Scientist: A phenylalanine near the target's N terminus stands out, with binder side chains gathered around its ring. The target is a TetR/AcrR family transcriptional regulator C-terminal domain-containing protein from Phascolarctobacterium faecium.

Its sequence is: MSQRFFKSNARILAMLLGQNGDPRFVHKMKNHIRKVLIQNLQLTTQQITPQLQLLIEFIINGHLQVLVYCYEHDSPLSPLDFWLKLRSFIDQPALLAAMTAKSDKSP

The starting design, a 91-residue minibinder, is: SEEDDEDLTEEEREKRRKRLFKMAFNILGDEEDEDADEEERALREKYKARIEALSKKYGVSREEVAELLIANDGNLDKLEKAVEREAAKRA

Backbone model:
């Protein structure tokens, strides 16, 4: 499921995430996004360290809330543009390598 | 129907769109709603089949067809016209 689908429905997403939302559905939605993200990174369960798990949760929750915020405030900066700018400050290959388990996991 | 749309309050329309969004998400993710009754399951299968058919017929992604389904409040007649217009924009 793409960013376009969520962006096109940001008002509905804001309602589901809010105080009168649907937390059971939101939980299911985040689980699906998490699965897709891990599959796209081509990571096994053993490669996901506690630090990487926290980064994944940060990305998922941050992306959803930034999307809703941009919709609610008519932000001139899109969520994608924001994430691209944030990425320019981060050496992502080094960060990912530091957060994934080493390739010689076997003894 | 169009008559149902004219009689609906804005709150009722928002509730319908919220329901449609959750159903579309389950269709696109190939997931079930454990709490859905038989009528809801039948409607899900009807929407799933129509999304797949229109996506194939017009070359518009399943996600975009589902987006148009929500934008057209689940009206399948309006959906096909909307999908056709979307495909024409990209030709």
């Amino acid at each position: 499921m793409s960013q376009r689908f969520f962006k096109s429905n940001a008002r509905i997403l804001a309602m589901l995430l809010g105080q009168n939302g649907d937390p059971r559905f939101v939980h299911k939605m985040k689980n699906h996004i998490r699965k897709v993200l891990i599959q796209n990174l081509q990571l096994t369960t053993q490669q996901i360290t506690p630090q990487l798990q926290l980064l994944i949760e940060f990305i998922i929750n941050g992306h959803l809330q930034v999307l809703v915020y941009c919709y609610e405030h008519d932000s001139p900066l899109s969520p994608l543009d924001f994430w691209l700018k944030l990425r320019s400050f981060i050496d992502q290959p080094a960060l990912l390598a530091a957060m994934t388990a080493k390739s010689d996991k076997s003894p | 129907s169009e008559e149902d749309d004219e009689d609906l309050t804005e709150e009722e329309r928002e509730k319908r769109r919220k329901r449609l969004f959750k159903m579309a998400f389950n269709i696109l993710g190939d997931e079930e709603d454990e709490d859905a009754d038989e009528e809801e399951r039948a409607l899900r299968e009807k929407y799933k089949a129509r999304i797949e058919a229109l996506s194939k017929k017009y070359g518009v992604s399943r996600e975009e067809v589902a987006e148009l389904l929500i934008a057209n409040d689940g009206n399948l007649d309006k959906l096909e016209k909307a999908v056709e217009r979307e495909a024409a924009k990209r030709a």

Colleague: That is the target's Phe5, part of a hydrophobic surface that includes Ile12, Leu16 and Phe25. The binder lays its first helix across this surface, with the following loop and third helix alongside. Every structure and effect on binding here is a computed prediction, not a measurement.

Scientist: Each round modifies the working design, the best so far. What is the net effect of p.Glu86Ala on binding?

Colleague: No net effect is predicted. In the binder's fourth helix, Glu86 only grazes the target's Arg4, and alanine makes no lasting contact. The acid seems too peripheral to matter, and the starting design stays.

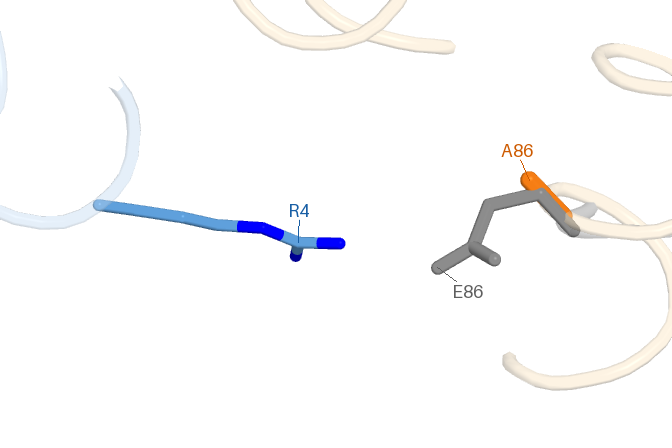
The p.Glu86Ala mutation near the target's Arg4, with the old side chain gray, the new one orange and target residues blue. Dashes in these pictures mark polar contacts in a single prediction; the text counts only contacts that most of the models share.

Scientist: What would you anticipate from p.Glu34Asp + p.Glu38Asp?

Colleague: Essentially no change in predicted binding, so neither is kept. These acids, in the binder's loop and second helix, become shorter but keep their charge. Neither holds onto the target before or after.

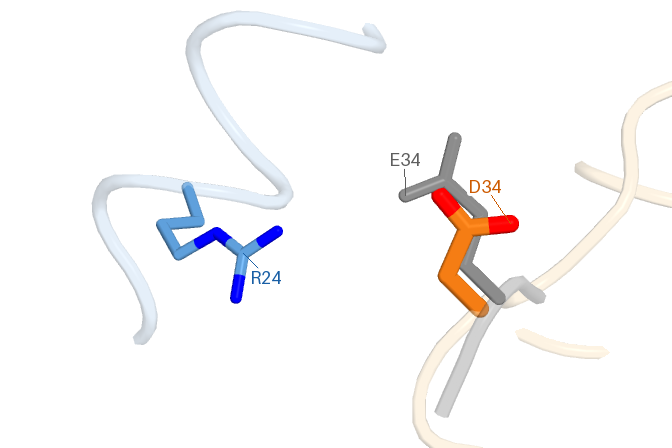
The p.Glu34Asp mutation, with the target's Arg24.

Scientist: Weaker or stronger with p.Lys18Met?

Colleague: Stronger, by prediction, and this becomes the working design. In the binder's first helix, Lys18 rests against the target's Leu16, whereas methionine also reaches Ile12 and Met15. A flexible, uncharged chain plausibly suits that greasy patch. The binder's Glu67 also gains a hydrogen bond to the backbone of the target's Phe5.

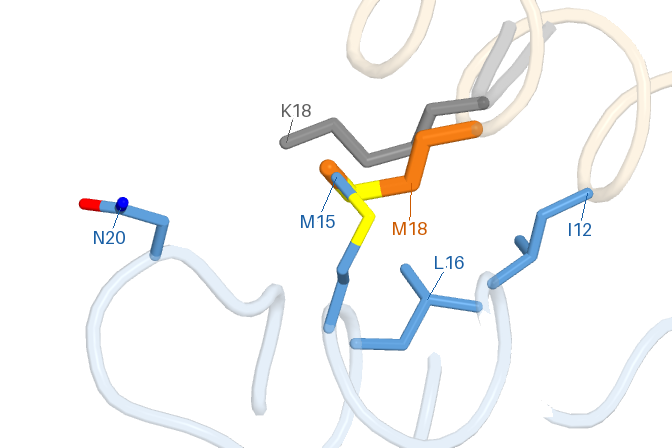
The p.Lys18Met mutation, with the target's Ile12, Met15 and Leu16.

Scientist: True or false: p.Gly29Ser + p.Glu67Ser binds less tightly than the working design.

Colleague: False; it is predicted to bind more tightly, and both mutations are kept. At the end of the binder's first helix, Gly29 only brushes the target's Met1 and His32, while serine settles against His32. In the third helix, Ser67 trades glutamate's contacts with the target's Arg4 and Phe5 for a hydrogen bond to Asn9. Small polar groups may fit these spots well, but the credit cannot be divided.

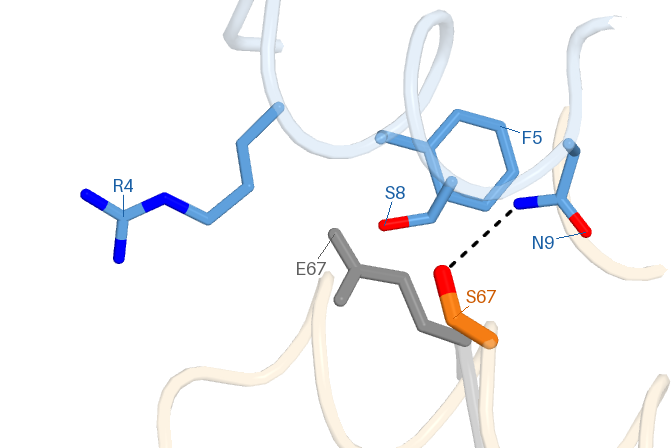
The p.Glu67Ser mutation, with the target's Arg4, Phe5 and Asn9.

Scientist: Does p.Phe25Leu enhance binding?

Colleague: No, it reduces predicted binding and is dropped. The binder's first-helix Phe25 lies against the target's Met1, Phe25, Met29 and His32. Leucine picks up Phe6 but loses Met1 and His32, and the binder's Asn26 loses its hydrogen bond to the target's Lys28. The broad ring probably spans this surface better than a smaller, branched chain.

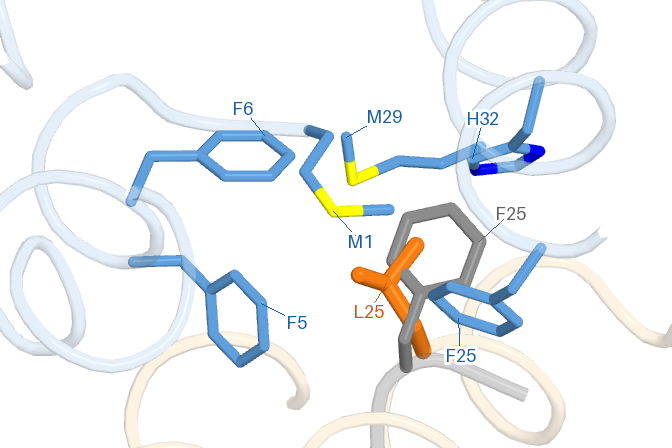
The p.Phe25Leu mutation, with the target's Met1, Phe6, Phe25, Met29 and His32.

Scientist: If the binder carried p.Met18Lys, would binding get stronger?

Colleague: No, it is expected to stay about the same, so Met18 remains. The restored lysine loses the target's Ile12, but lies along Met15 and Leu16 and hydrogen-bonds to the backbone of Asn20. Those contacts may compensate, which suggests that methionine's earlier advantage depends on the rest of the design.

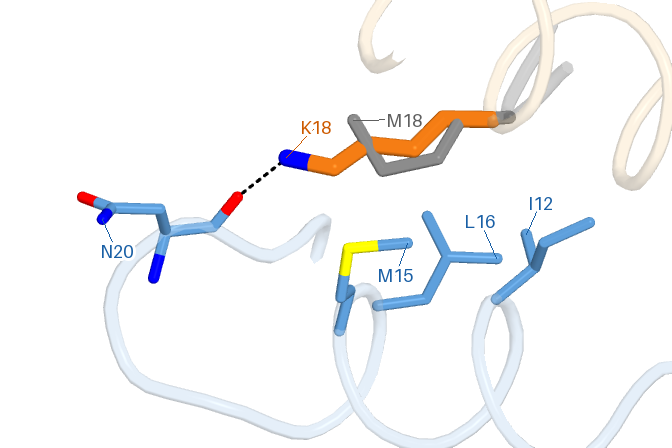
The p.Met18Lys mutation, with the target's Ile12, Met15, Leu16 and Asn20.

Scientist: What is the net effect of p.Lys22Val + p.Glu63Lys?

Colleague: A large predicted loss in binding, so both are discarded. In the binder's first helix, valine keeps Lys22's contacts with the target's Leu16 and Phe25 but cannot form its salt bridge to Asp22. In the third helix, Lys63 touches only the target's Met1, giving up glutamate's contact with Phe5 and hydrogen bonds to Ser2. The binder's Asn26 and Glu31 also release the target's Lys28. Lost polar pairing is a likely cause, though either mutation could be responsible.

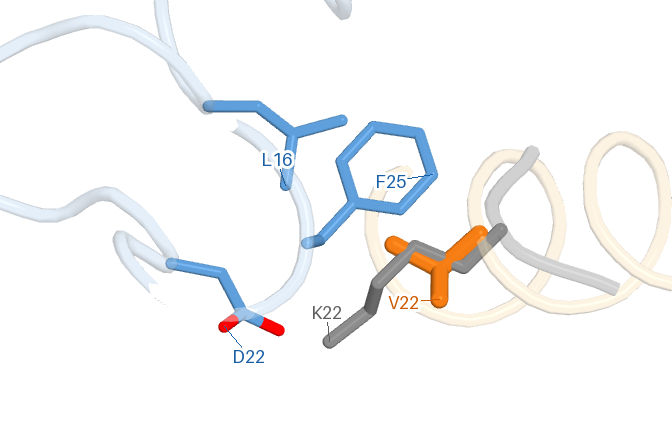
The p.Lys22Val mutation, with the target's Leu16, Asp22 and Phe25.

Scientist: What outcome would you expect from p.Glu14Lys + p.Arg17Asn?

Colleague: A predicted improvement, and both first-helix mutations join the working design. Lys14 keeps glutamate's contact with the target's Met15 but loses its salt bridge to Arg11, while Asn17 touches Ile12 as arginine did. The binder's Ala24 now meets the target's Phe5, and its Met18 leaves Ile12. Removing Arg17, which started near the target's Arg11, might ease repulsion, but Lys14 adds a positive charge, so the contacts don't really explain the gain.

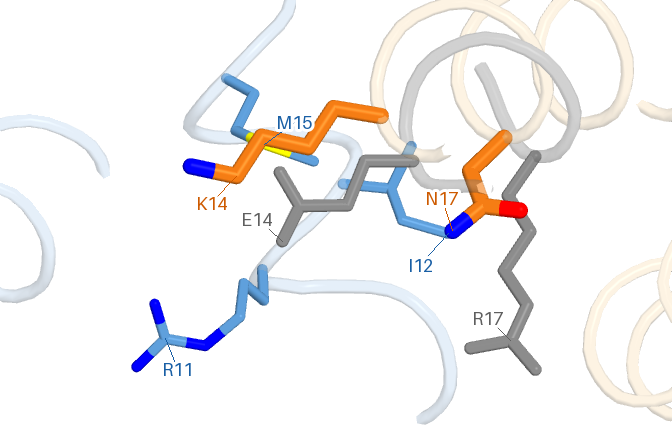
The p.Glu14Lys + p.Arg17Asn mutations, with the target's Arg11, Ile12 and Met15.

Scientist: Stronger or weaker with p.Glu31Ser + p.Arg90Gln?

Colleague: Neither, in the prediction, and the working design stands. In the binder's loop, Glu31 leans on the target's Lys28 and hydrogen-bonds to His32, whereas serine only skims Lys28. In the fourth helix, Arg90 has no stable contact and glutamine just grazes the target's Arg4. The glutamate's contacts appear dispensable here.

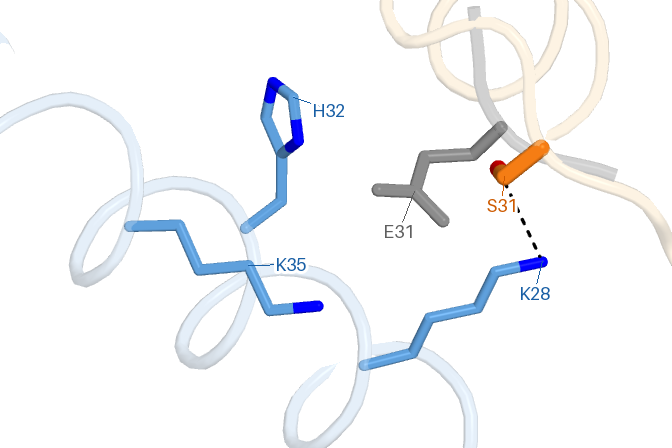
The p.Glu31Ser mutation, with the target's Lys28 and His32.

Scientist: True or false: p.Lys22Phe + p.Glu63Asn binds less tightly.

Colleague: True, as modelled, so neither is adopted. The binder's new Phe22 lies against the target's Asp22, Arg24, Phe25 and Lys28, but loses Leu16 and the salt bridge. Position 63 shifts from the target's Phe5 to Met1, and the binder's Ser29 leaves the target's His32. A new salt bridge from the binder's Asp33 to the target's Arg24 doesn't make up the difference. A ring may be a poor substitute for lysine among charged neighbors, but again positions 22 and 63 change together.

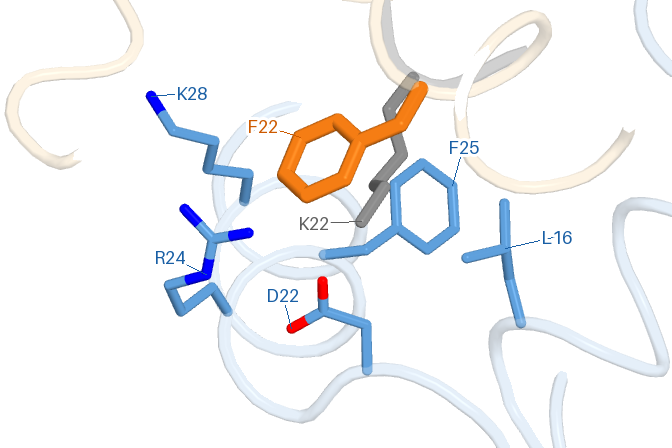
The p.Lys22Phe mutation, with the target's Leu16, Asp22, Arg24, Phe25 and Lys28.

Scientist: Does p.Met18Trp + p.Glu31Leu improve binding?

Colleague: No, predicted binding falls, and the pair is set aside. Tryptophan keeps methionine's contacts with the target's Met15 and Leu16 and adds Gly21. In the binder's loop, Leu31 touches the target's His32 but loses the hydrogen bond and the contact with Lys28. The rigid ring may fit awkwardly, or leucine may suit its polar surroundings poorly.

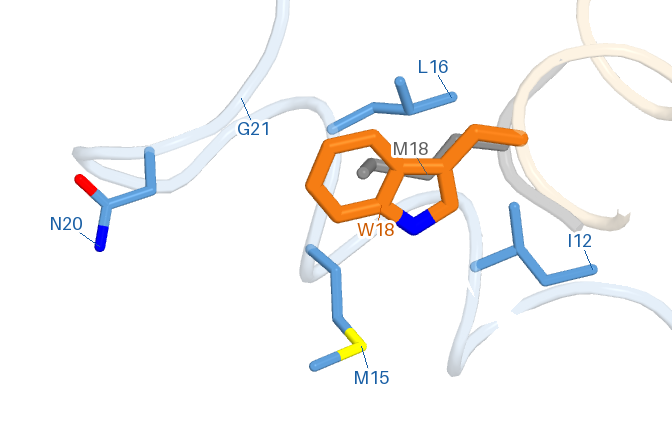
The p.Met18Trp mutation, with the target's Met15, Leu16 and Gly21.

Scientist: Would binding strengthen with p.Met18Lys + p.Phe21Arg?

Colleague: No, it is predicted to weaken greatly, and both are rejected. The variant has no reliable bound arrangement, so its contacts cannot be read. In the working design, the binder's first-helix Phe21 nestles among the target's Phe5, Asn9, Ile12, Leu13, Leu16 and Phe25. Since p.Met18Lys alone was neutral earlier, the likelier cause is putting arginine's charge into this mostly hydrophobic hollow.

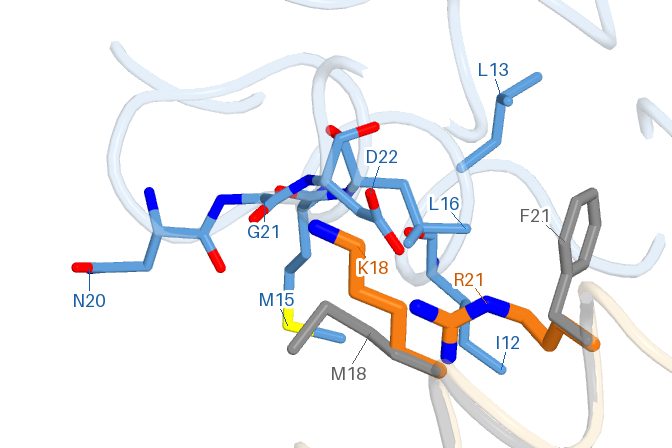
The p.Met18Lys + p.Phe21Arg variant laid onto the earlier design's pose, with the target's Ile12, Leu13, Met15 and Leu16.

Scientist: What is the net effect of p.Asn17Lys + p.Glu31Ser?

Colleague: None is predicted, so the working design is unchanged. The binder's Lys17 touches the target's Ile12 just as asparagine does. Ser31 replaces glutamate's hydrogen bond to the target's His32 with one to Lys28, perhaps an even trade.

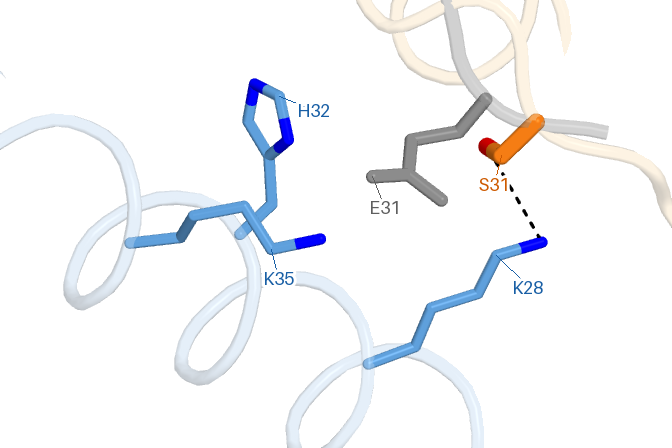
The p.Glu31Ser mutation, with the target's Lys28 and His32.

Scientist: What would you anticipate from p.Ala24Ser + p.Leu28Phe?

Colleague: A decline in predicted binding, so neither goes forward. Both first-helix positions still touch the target's Phe5, but the binder's Phe28 loses leucine's contact with Met1. A hydroxyl may be unwelcome beside the target's ring, or the larger residue may fit less snugly. The pair doesn't tell us which.

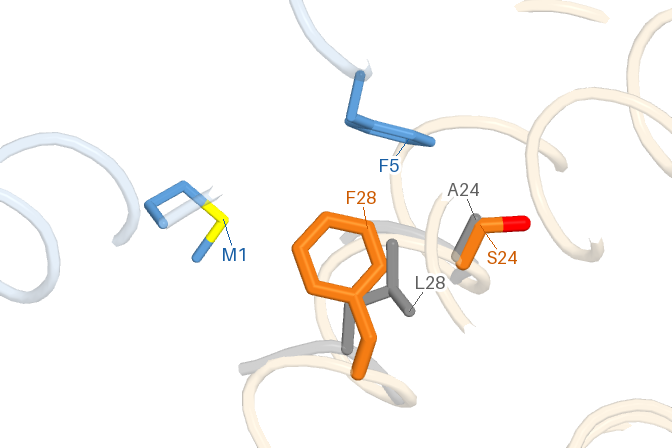
The p.Ala24Ser + p.Leu28Phe mutations, with the target's Met1 and Phe5.

Scientist: Weaker or stronger with p.Ala42Glu + p.Ala88Lys?

Colleague: Neither, as computed, and both alanines stay. These positions, in the binder's second and fourth helices, make no sustained contact with the target in either form, so the new charges presumably have nothing there to pair with.

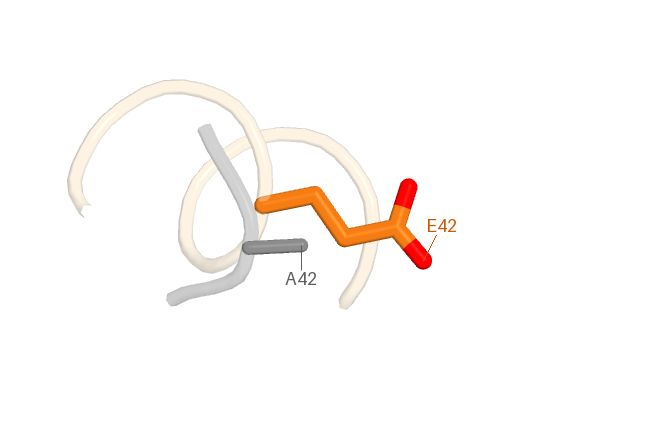
The p.Ala42Glu mutation, with no target residue close enough to draw.

Scientist: True or false: p.Asn17Lys + p.Arg90Gln binds less tightly.

Colleague: False; predicted binding is roughly equal, and neither is kept. The binder's position 17 still touches the target's Ile12, and position 90 makes no steady contact. Lysine is again tolerated at 17, which argues against simple charge removal as the reason for the earlier gain.

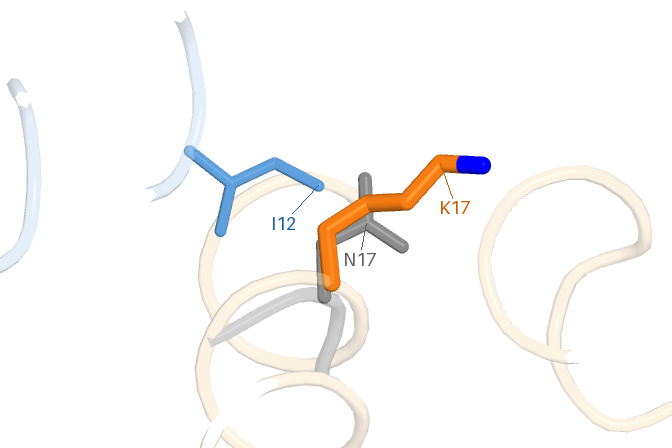
The p.Asn17Lys mutation, with the target's Ile12.

Scientist: Does p.Glu31Ser alone enhance binding?

Colleague: No, predicted binding is unaltered, so Glu31 stays. Serine again hydrogen-bonds to the target's Lys28 in place of His32. With the mutation isolated, this loop position seems equally content with either polar side chain.

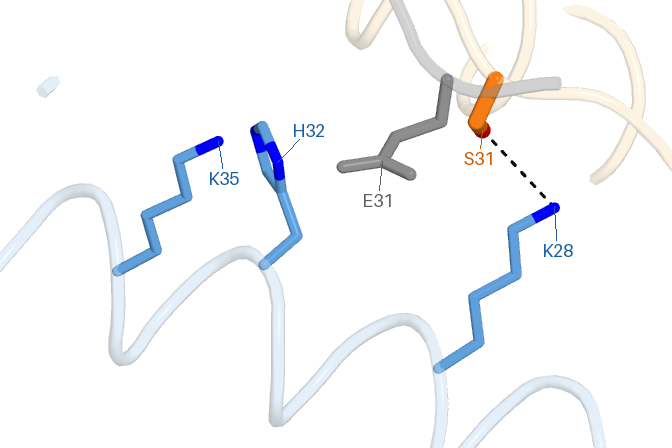
The p.Glu31Ser mutation, with the target's Lys28 and His32.

Scientist: If the binder carried just p.Ala42Glu, would binding get stronger?

Colleague: No, it is expected to stay about the same, and Ala42 remains. Neither side chain engages the target from this spot on the second helix, consistent with the earlier paired result.

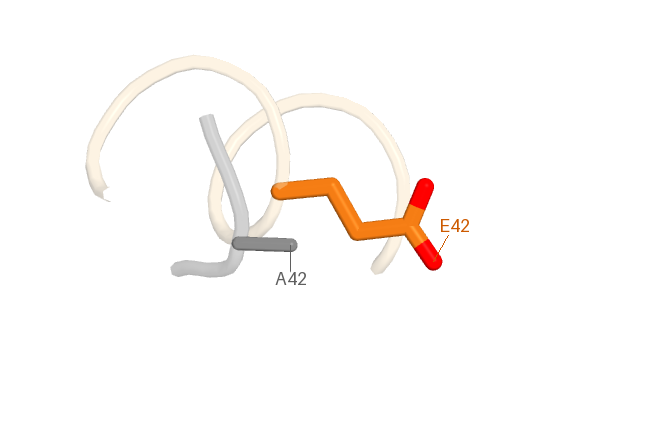
The p.Ala42Glu mutation, with no target residue near enough to show.

Scientist: Which design is best overall?

Colleague: The one carrying p.Glu14Lys + p.Arg17Asn + p.Lys18Met + p.Gly29Ser + p.Glu67Ser. It is predicted to bind far better than the start, with a confidently modelled interface.

Its sequence is: SEEDDEDLTEEERKKRNMRLFKMAFNILSDEEDEDADEEERALREKYKARIEALSKKYGVSREEVASLLIANDGNLDKLEKAVEREAAKRA

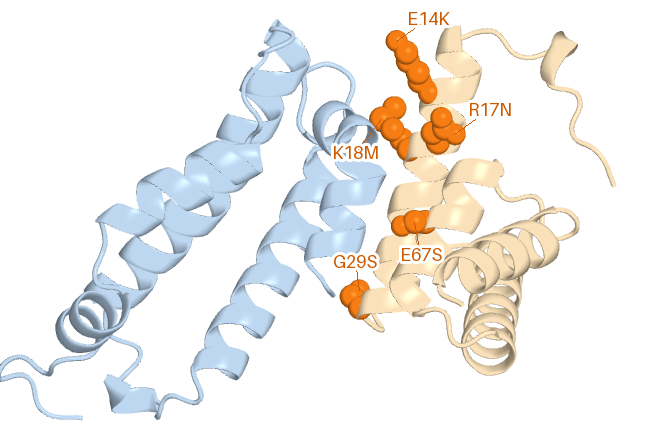
The whole final complex, with the target pale blue, the binder pale orange and side chains that differ from the start as orange spheres.

Scientist: What does this target want from a binder?

Colleague: The predictions favor an aromatic core on the binder's first helix: Phe21 in the hollow lined by the target's Phe5, Ile12 and Leu16, and Phe25 spread across the target's Phe25, Met29 and His32. The binder's Ala24, Leu28 and Ile70 add nonpolar cover for the target's Phe5. Binder position 18 suits a long, flexible chain beside the target's Met15 and Leu16.

Around that core, they favor keeping the binder's Lys22, which pairs with the target's Asp22, and its Glu63, although these were only changed together. The binder's Ser29 and Ser67, facing the target's His32 and Asn9, are favored as a pair, as are its Lys14 and Asn17. Binder position 31 accepts glutamate or serine, and the changes at 34, 38, 42, 86, 88 and 90 make little predicted difference.

They disfavor a charge at binder position 21 and shrinking 25 to leucine. Less certainly, because these came in pairs, they warn against bulky rings at 18 or 28, serine at 24, leucine at 31, and trading the lysine at 22 for a hydrophobic side chain.